Designing an antibody Fv against an ArsR/SmtB family transcription factor

The target is an ArsR/SmtB family transcription factor from Brucella pseudogrignonensis: MILQILRAFCPSNNLNCETDVSLKSLVNDPKSLTEFSDTLQGLANSHRLAIISRLQDREMSVGDLAKDLEISPSSLSRHLAKLKEAGFVTIRSDGKNRIYAANKHAIAYFATRLRVLLNNSTR

The starting Fv, with each chain numbered sequentially: VH: QVQLQQPGAELVKPGASVKMSCKASGYTFAGQIITWVKQRPGQGLEWIGDILEISGVTNYNEKFKSKATLTVDTSSSTAYMQLRSLTSEDSAVYYCARSRLGPRFNLGPLDYWGQGTSVTVSS VL: DIVLTQSPVSLAVSLGQRATISCRASESFYDDDDNDAYWYQQKPGQAPKLLIYRNSNLYSGIPARFSGSGSRTDFTLTIHPVEADDVATYYCQQHEGNRKTFGGGTKLEIK

This is the structural model for those sequences.
């Protein structure tokens, strides 16, 4: 499996925009590579990696995550916002509590693109 | 254009398993998610689970975790669902449908549907 | 888990009139895209078909007499004018994190 598809810029409310970009187009398109790098930076922190690891196994509230990771709720909230902005976590409500989960499909898709990018010379 | 092909009908005995296919054609990128939906006669739509085609990573409705197994053969662009320990309550039409990861990995709507596989569980 | 309650369960409307279908979510998500509703049409013996995505966006090839509105917990599908071809069951749907939830459906008939 060696076909890589990168999304071109496409407004989120226009489903008729179905253009994807191969990995070769990624390395030749500075805007797409910058977007990939920005997304990767969303993971580039020890706390955010730990959050993702915990959330792969189960959904957790902010309070439970803060206790489990032994970090302040304010620091945790900042990290969760960065992960949400990058698309790696989702939120649901359970009464008044916010429950975080890993966005498993986003993580798997991104990891596949990264693996192919890093291993391109071995294809 | 995207097309999802499903077998029309399966007749199975109680306690058996059935494995049905959803063959996709006409798409060109790796962010495709195949979603499975159950519909009993005269009843509504119920989400079973979904699978990212390029990686095989799954999300399941908790109700169906012990009933359904989702897999994919990326080389043939075919998704599969196996239902186990069949009872009369499993008699339904089972649809596969496609969605896409959008920018920031938000999940799109179910924009293409197979015609459904009618499963009848009878003694 | 979010429960989507559609009303009415069934609806009979004269040709040329307005049909209004309501979808209510049991909870609202304060600050994310999970508050978006999607609408599907299912004719007897057929697979569902996408009509409206993200509350109010008309899918390609769907007639302009279909429209969607609403936000947070209250969403509406409107069909005006109703035509004979619109006899079907209509479903709303939301995403809740990694989960997908459908409404119970609303059956539209011609009076």
């Amino acid at each position: 499996m060696i076909l890589q598809i990168l999304r071109a810029f496409c407004p989120s409310n226009n489903l008729n925009c179905e253009t994807d970009v191969s990995l070769k187009s990624l390395v030749n398109d500075p805007k797409s590579l910058t977007e990939f790098s920005d997304t990767l930076q969303g993971l580039a922190n020890s706390h955010r990696l730990a959050i993702i690891s915990r959330l792969q196994d189960r959904e957790m509230s902010v309070g439970d995550l803060a206790k489990d990771l032994e970090i302040s709720p304010s620091s945790l909230s900042r990290h969760l916002a960065k992960l949400k902005e990058a698309g790696f976590v989702t939120i649901r409500s359970d009464g008044k509590n916010r429950i975080y989960a890993a966005n498993k499909h986003a993580i798997a898709y991104f990891a596949t693109r990264l693996r192919v990018l890093l291993n391109n010379s071995t294809r | 254009q995207v097309q999802l092909q499903q077998p029309g009908a399966e007749l199975v005995k109680p306690g058996a398993s059935v494995k049905m296919s959803c063959k996709a054609s006409g798409y060109t990128f790796a962010g495709q998610i195949i979603t499975w939906v159950k519909q009993r006669p005269g009843q509504g739509l119920e989400w079973i689970g979904d699978i990212l085609e390029i990686s095989g990573v799954t999300n399941y409705n908790e109700k169906f975790k012990s009933k359904a197994t989702l897999t994919v053969d990326t080389s043939s662009s075919t998704a599969y669902m196996q239902l186990r320990s069949l009872t009369s309550e499993d008699s339904a039409v089972y649809y596969c449908a496609r969605s896409r990861l959008g920018p920031r990995f938000n999940l799109g709507p179910l924009d293409y549907w197979g015609q459904g596989t009618s499963v009848t569980v009878s003694s | 888990d979010i429960v989507l309650t559609q009303s009415p369960v069934s609806l009979a409307v004269s040709l040329g009139q307005r049909a209004t279908i309501s979808c209510r979510a049991s909870e609202s998500f304060y600050d994310d895209d999970d508050n978006d509703a999607y609408w599907y049409q299912q004719k007897p013996g057929q697979a569902p078909k996408l009509l409206i995505y993200r509350n109010s966006n008309l899918y390609s090839g769907i007639p302009a007499r279909f429209s969607g509105s609403g936000s947070r917990t209250d969403f509406t599908l409107t069909i005006h004018p109703v035509e004979a071809d619109d006899v079907a069951t209509y479903y709303c749907q939301q995403h809740e994190g990694n989960r997908k939830t459908f409404g119970g459906g609303t059956k539209l008939e011609i009076k």

All structures here are modeled, and the effects on binding are estimates that no experiment has tested.

1. Q: VH Asn59 hydrogen-bonds to target His105, while VL Arg99 forms a salt bridge with target Glu59 and lies against target Arg92. What follows from VH Asn59 to Ser and VL Arg99 to Ser? A: The pair is predicted to diminish binding. The serines appear too short to keep these contacts, and VH Asp50 also loses its hydrogen bond to His105. Any relief from separating two arginines seems insufficient to compensate.

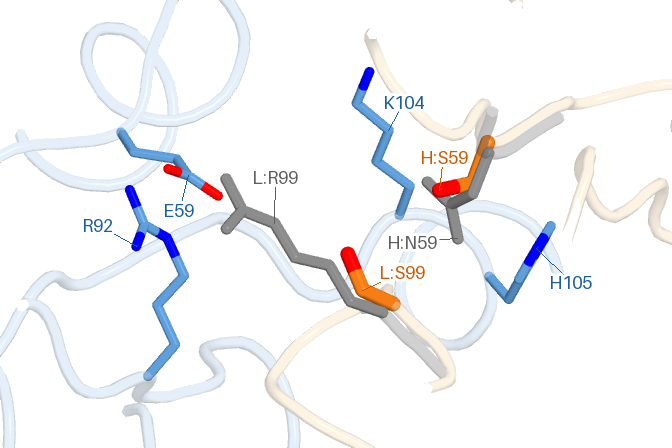
VL Arg99 to Ser and VH Asn59 to Ser, with old side chains gray, new ones orange, and target Glu59, Arg92 and His105 blue. In every panel, a dashed line is a polar contact in that particular model; the text goes by what most predictions agree on, which may be fewer bonds.

2. Q: VH Ile33 rests on target His105, while VH Gly31 and Ser55 graze target Tyr109 and Ala108, respectively. How do VH Gly31 to Asp, Ile33 to Gln and Ser55 to Trp fare? A: A much weaker binder is expected. The Fv cannot be placed reliably on the target, so no contacts are available to explain why.

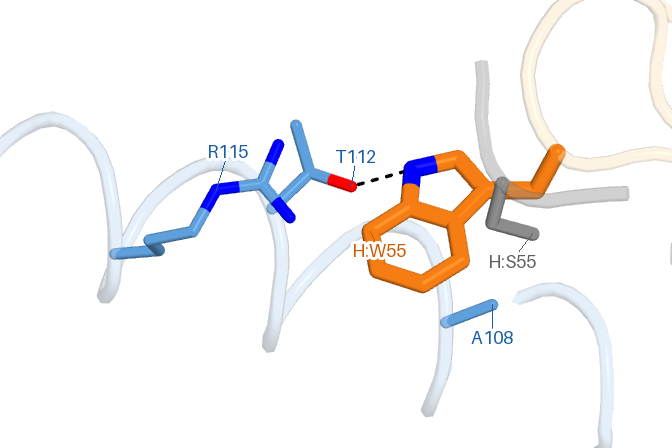
VH Ser55 to Trp, with target Ala108, Thr112 and Arg115.

3. Q: This round combines VH Val57 to Ser, Pro103 to Lys and Leu107 to Ile with VL Asp33 to Trp. Only Val57 starts with steady contacts, against target Lys104 and Ala108. What happens? A: The set is predicted to boost binding and becomes the incumbent. VH Ser57 hydrogen-bonds to target His105 and the Lys104 backbone, and VH Lys103 forms a salt bridge with target Glu35. The other two make little or no contact, so the polar bonds are the likelier explanation, though no mutation is tested alone.

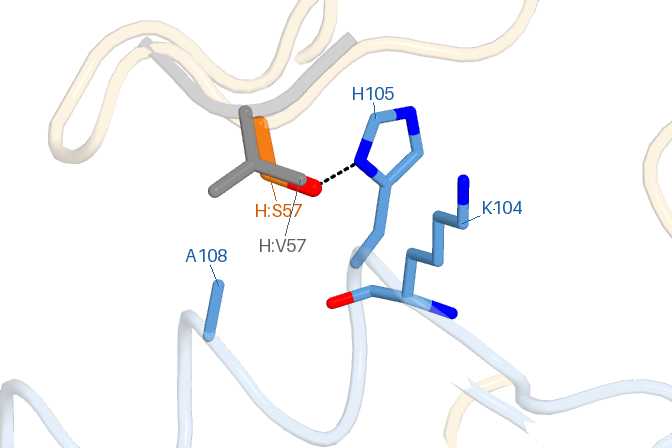
VH Val57 to Ser, with target Lys104, His105 and Ala108.

4. Q: VH Ala30 touches target Tyr109 and bonds through its backbone to target Asp20. VL Gly97 brushes target Thr90 and Ile91, while VL Trp33 and Asn57 lack steady contacts. What of VH Ala30 to Gly with VL Trp33 to Tyr, Asn57 to Leu and Gly97 to Asn? A: This is expected to hurt badly. VL Asn97 hydrogen-bonds to target Glu59 and Thr90, but the Fv shifts, VH Gly30 loses alanine's contacts, and VH Leu101 leaves target His105. The new bonds may come at the expense of the overall fit.

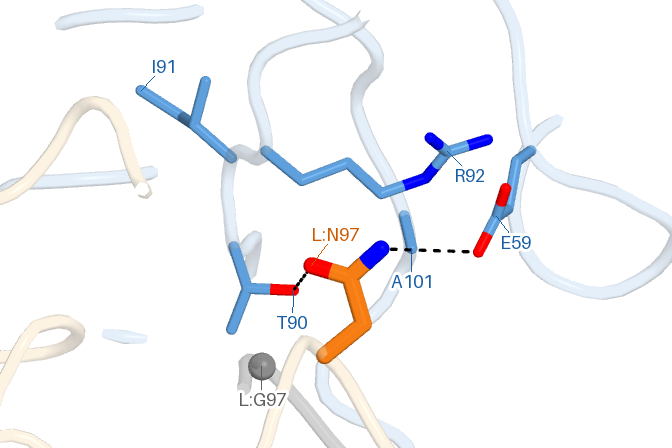
VL Gly97 to Asn, with target Glu59, Thr90 and Ala101.

5. Q: VH Phe105 nestles among target Thr39, Gly87, Phe88, Ala106, Tyr109 and Phe110, its backbone bonded to target Asn103. VH Tyr27 has no steady partner, and VH Gly31 skims target Asp20 and Tyr109. What do VH Tyr27 to Arg, Gly31 to Asn and Phe105 to Gly do? A: The result is expected to be a stronger binder, and it replaces the incumbent. In a shifted pose, VH Arg27 forms a salt bridge with target Glu18, VH Asn31 meets target Tyr109, and VL Asp31 pairs with target Lys84. VH Gly105 keeps the backbone bond. Together, the gains apparently outweigh the lost aromatic packing.

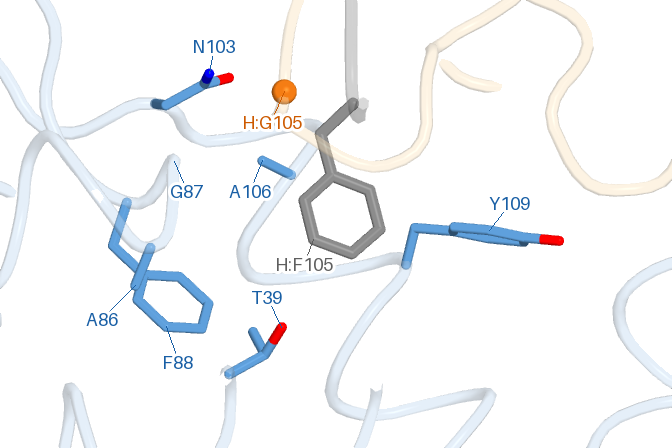
VH Phe105 to Gly, with target Thr39, Phe88, Asn103 and Tyr109.

6. Q: VH Asn31 contacts target Tyr109, VH Ser57 bonds to target His105, and VL Tyr30 lies on target Ile91 and Arg98. What comes of VH Asn31 to Gly, VH Ser57 to Val and VL Tyr30 to Phe? A: Binding is predicted to diminish. Valine regains its packing on target Lys104 and Ala108 but has no hydroxyl to offer His105, and the other two positions nearly lose contact. Any of these losses could contribute.

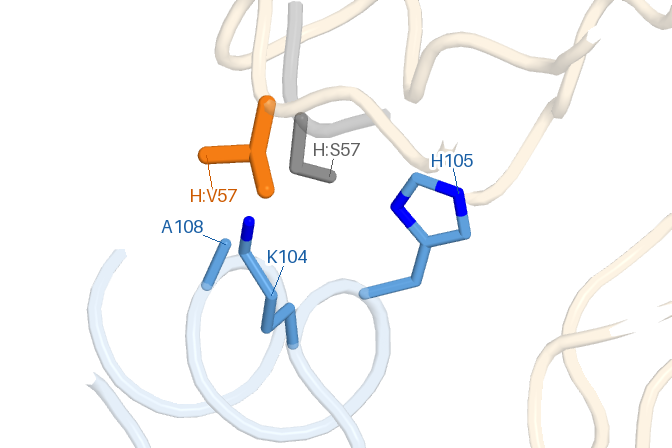
VH Ser57 to Val, with target Lys104, His105 and Ala108.

7. Q: VH Asn31, Ile33 and Gly105 meet target Tyr109, His105 and Asn103, respectively. What about VH Asn31 to Gly, Ile33 to Val and Gly105 to Phe? A: These mutations are expected to hurt. The phenylalanine recovers its broad packing and valine still reaches His105, but the pose moves and glycine scarcely contacts Tyr109. Extra packing is evidently no guarantee of a better design.

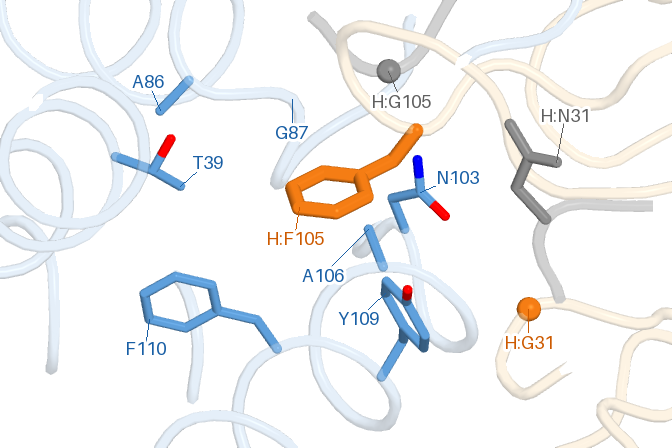
VH Gly105 to Phe and Asn31 to Gly, with target Asn103, Tyr109 and Phe110.

8. Q: VH Asp50 hydrogen-bonds to target His105, VH Thr58 grazes target Lys104 and His105, and VL Tyr30 rests on target Ile91 and Arg98. How do VH Asp50 to Leu, VH Thr58 to Arg and VL Tyr30 to Arg turn out? A: They are predicted to diminish binding sharply. VH Arg58 gains a backbone bond to Lys104, but leucine can only lean on His105, and VL Asn98 loses its bond to target Ala102. VL Arg30 makes little contact, perhaps repelled by target Arg98.

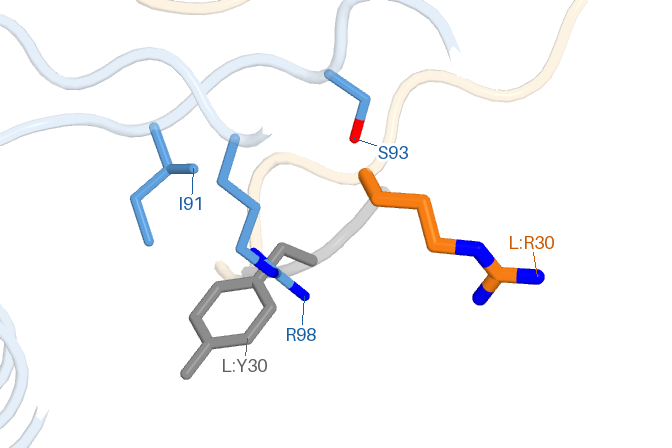
VL Tyr30 to Arg, with target Ile91, Ser93 and Arg98.

9. Q: VH Gly26 just reaches target Asn16, and VL Gly97 skims target Thr90, Ile91 and Arg92. What is the effect of VH Gly26 to Asp and VL Gly97 to Glu? A: A weaker binder is expected. VL Glu97 settles against Thr90, but the Fv moves, losing packing on target Phe9, Glu18 and Arg92, and VH Asp26 finds no steady partner. One or both glycines may allow a closer fit.

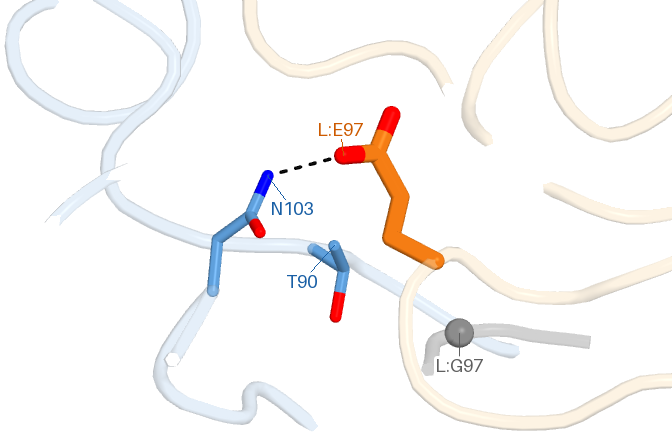
VL Gly97 to Glu, with target Thr90 and Asn103 and the old binder overlaid on the new pose.

10. Q: With VH Gly26 near target Asn16 and VH Asn31 against target Tyr109, what do VH Gly26 to Asp and Asn31 to Phe bring? A: The pair is expected to hurt. The aspartate only brushes target Asn14, the phenylalanine holds no lasting contact, and the pose shifts, parting VH Arg27 from target Glu18. The ring may fit poorly, though the aspartate could also be responsible.

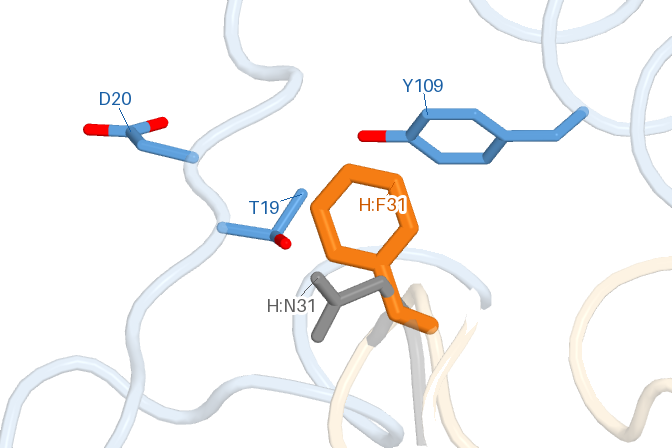
VH Asn31 to Phe, with target Thr19, Asp20 and Tyr109.

11. Q: VH Gly105 bonds to target Asn103, VL Tyr30 contacts target Ile91 and Arg98, and VL Ser28 and Asp34 graze target Ser93 and Ile91, respectively. What follows from VH Gly105 to Leu with VL Ser28 to His, Tyr30 to Phe and Asp34 to Glu? A: This round is predicted to diminish binding. Leucine keeps the backbone bond and reaches target Ala106, while phenylalanine lies on Ser93 and Arg98. The salt bridge from VH Lys103 to target Glu35 disappears, but the cause cannot be pinned to that loss.

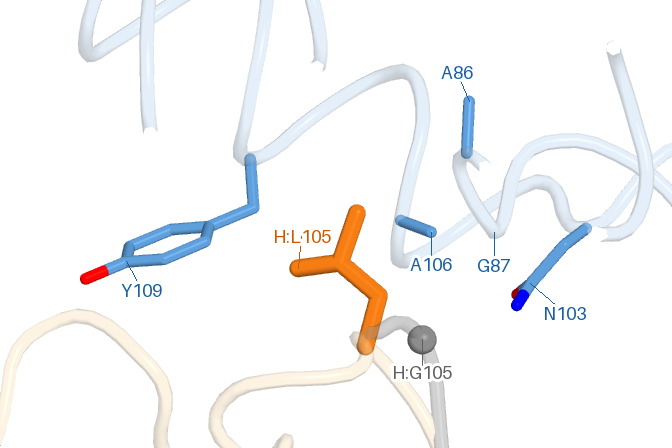
VH Gly105 to Leu, with target Asn103, Ala106 and Tyr109.

12. Q: VH Lys103 pairs with target Glu35, and VL His95 has no steady contact. What happens with VH Lys103 to Pro and VL His95 to Tyr? A: Predicted binding is about unchanged, and the incumbent stays. Neither new residue makes much contact, and the salt bridges to target Glu35 and Glu18 vanish as the Fv shifts. Fresh packing on target Leu15 and Tyr109 may compensate.

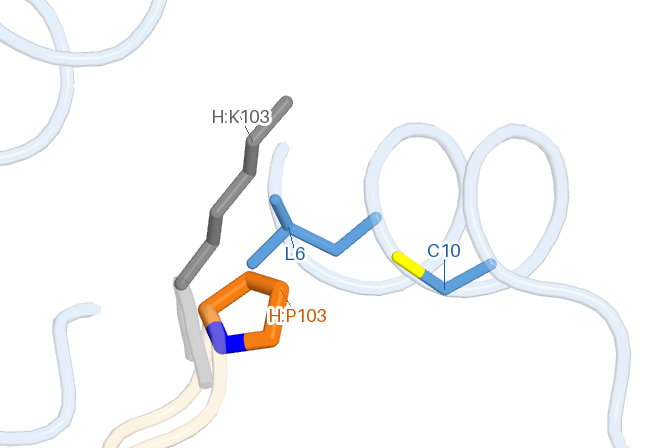
VH Lys103 to Pro, with target Leu6 and Cys10 and the old binder overlaid on the new pose.

13. Q: VH Ser55 lightly touches target Ala108, and VL Tyr30 sits on target Ile91 and Arg98. What of VH Ser55 to Ala and VL Tyr30 to Pro? A: The pair is expected to help and is carried forward. Alanine fits against Ala108, and proline keeps both of tyrosine's partners. VH Asp50 and Ser57 add packing on target His105, as does VL Trp33 on target Lys84. Compact nonpolar side chains plausibly let the surfaces settle together.

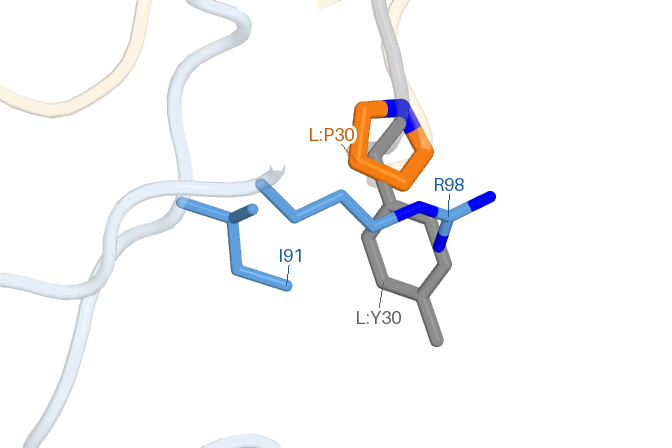
VL Tyr30 to Pro, with target Ile91 and Arg98.

14. Q: VH Ile51 grazes target His105. VL Pro30 contacts target Ile91 and Arg98, VL Glu96 lies against target Arg92, and VL Gly97 skims target Thr90 through Arg92. How does VH Ile51 to Leu fare with VL Pro30 to Leu, Glu96 to Leu and Gly97 to Arg? A: The design is expected to be a weaker binder. VL Leu30 keeps proline's contacts, but VL Leu96 loses Arg92, and packing around target His105 thins. VL Arg97 presses against Thr90 and Arg92, so removing an acid and adding a positive charge here probably creates repulsion.

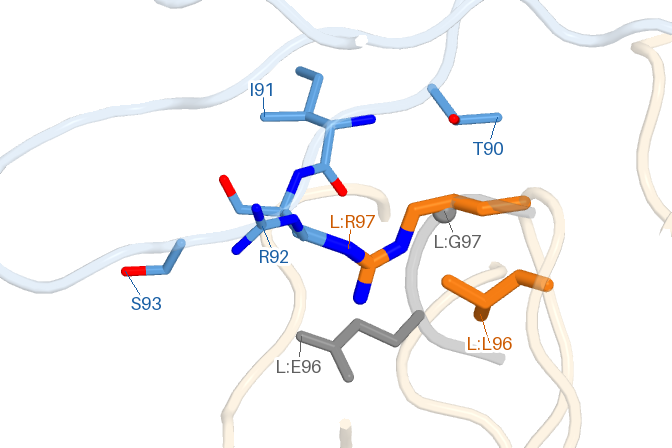
VL Gly97 to Arg and Glu96 to Leu, with target Thr90 through Ser93.

The best design comes from round 13, retains the mutations of rounds 3 and 5, and is expected to be a much stronger binder than the starting Fv: VH: QVQLQQPGAELVKPGASVKMSCKASGRTFANQIITWVKQRPGQGLEWIGDILEIAGSTNYNEKFKSKATLTVDTSSSTAYMQLRSLTSEDSAVYYCARSRLGKRGNIGPLDYWGQGTSVTVSS VL: DIVLTQSPVSLAVSLGQRATISCRASESFPDDWDNDAYWYQQKPGQAPKLLIYRNSNLYSGIPARFSGSGSRTDFTLTIHPVEADDVATYYCQQHEGNRKTFGGGTKLEIK

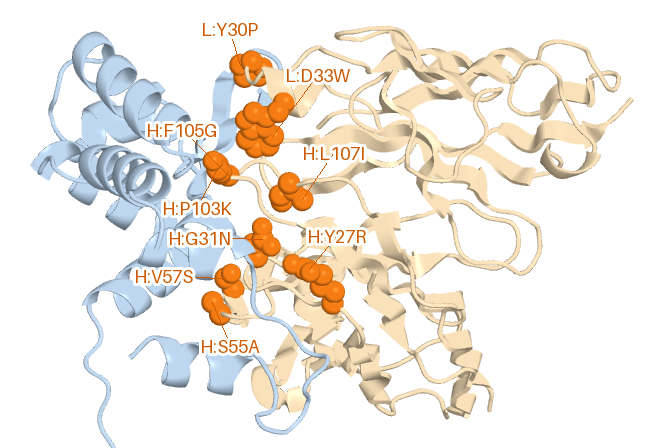
The final complex, with the target pale blue, the binder pale orange and side chains that differ from the start as orange spheres.

The predictions favor a binder centered on the target helix from Lys104 to Thr112. Target His105 takes hydrogen bonds from short polar residues, VH Asp50, Ser57 and Asn59, and nonpolar packing from VH Ile33, Leu52 and Leu101. VH Ala55 and Asn31 suit target Ala108 and Tyr109, and glycine suffices at VH 105 for the backbone bond to target Asn103.

Beside this helix, the favored design sets compact VL Pro30 on target Ile91 and Arg98, acidic VL Glu96 by target Arg92, and basic VL Arg99 by target Glu59. Complementary charges also meet target Glu18, Glu35, Lys84 and Glu85, though the first two pairings appear replaceable.

The predictions argue against stripping polar partners from target His105, enlarging VL Gly97 or VH Gly105, and adding positive charge near target Arg92 or Arg98. Because every round changes several residues, each of these preferences remains an inference.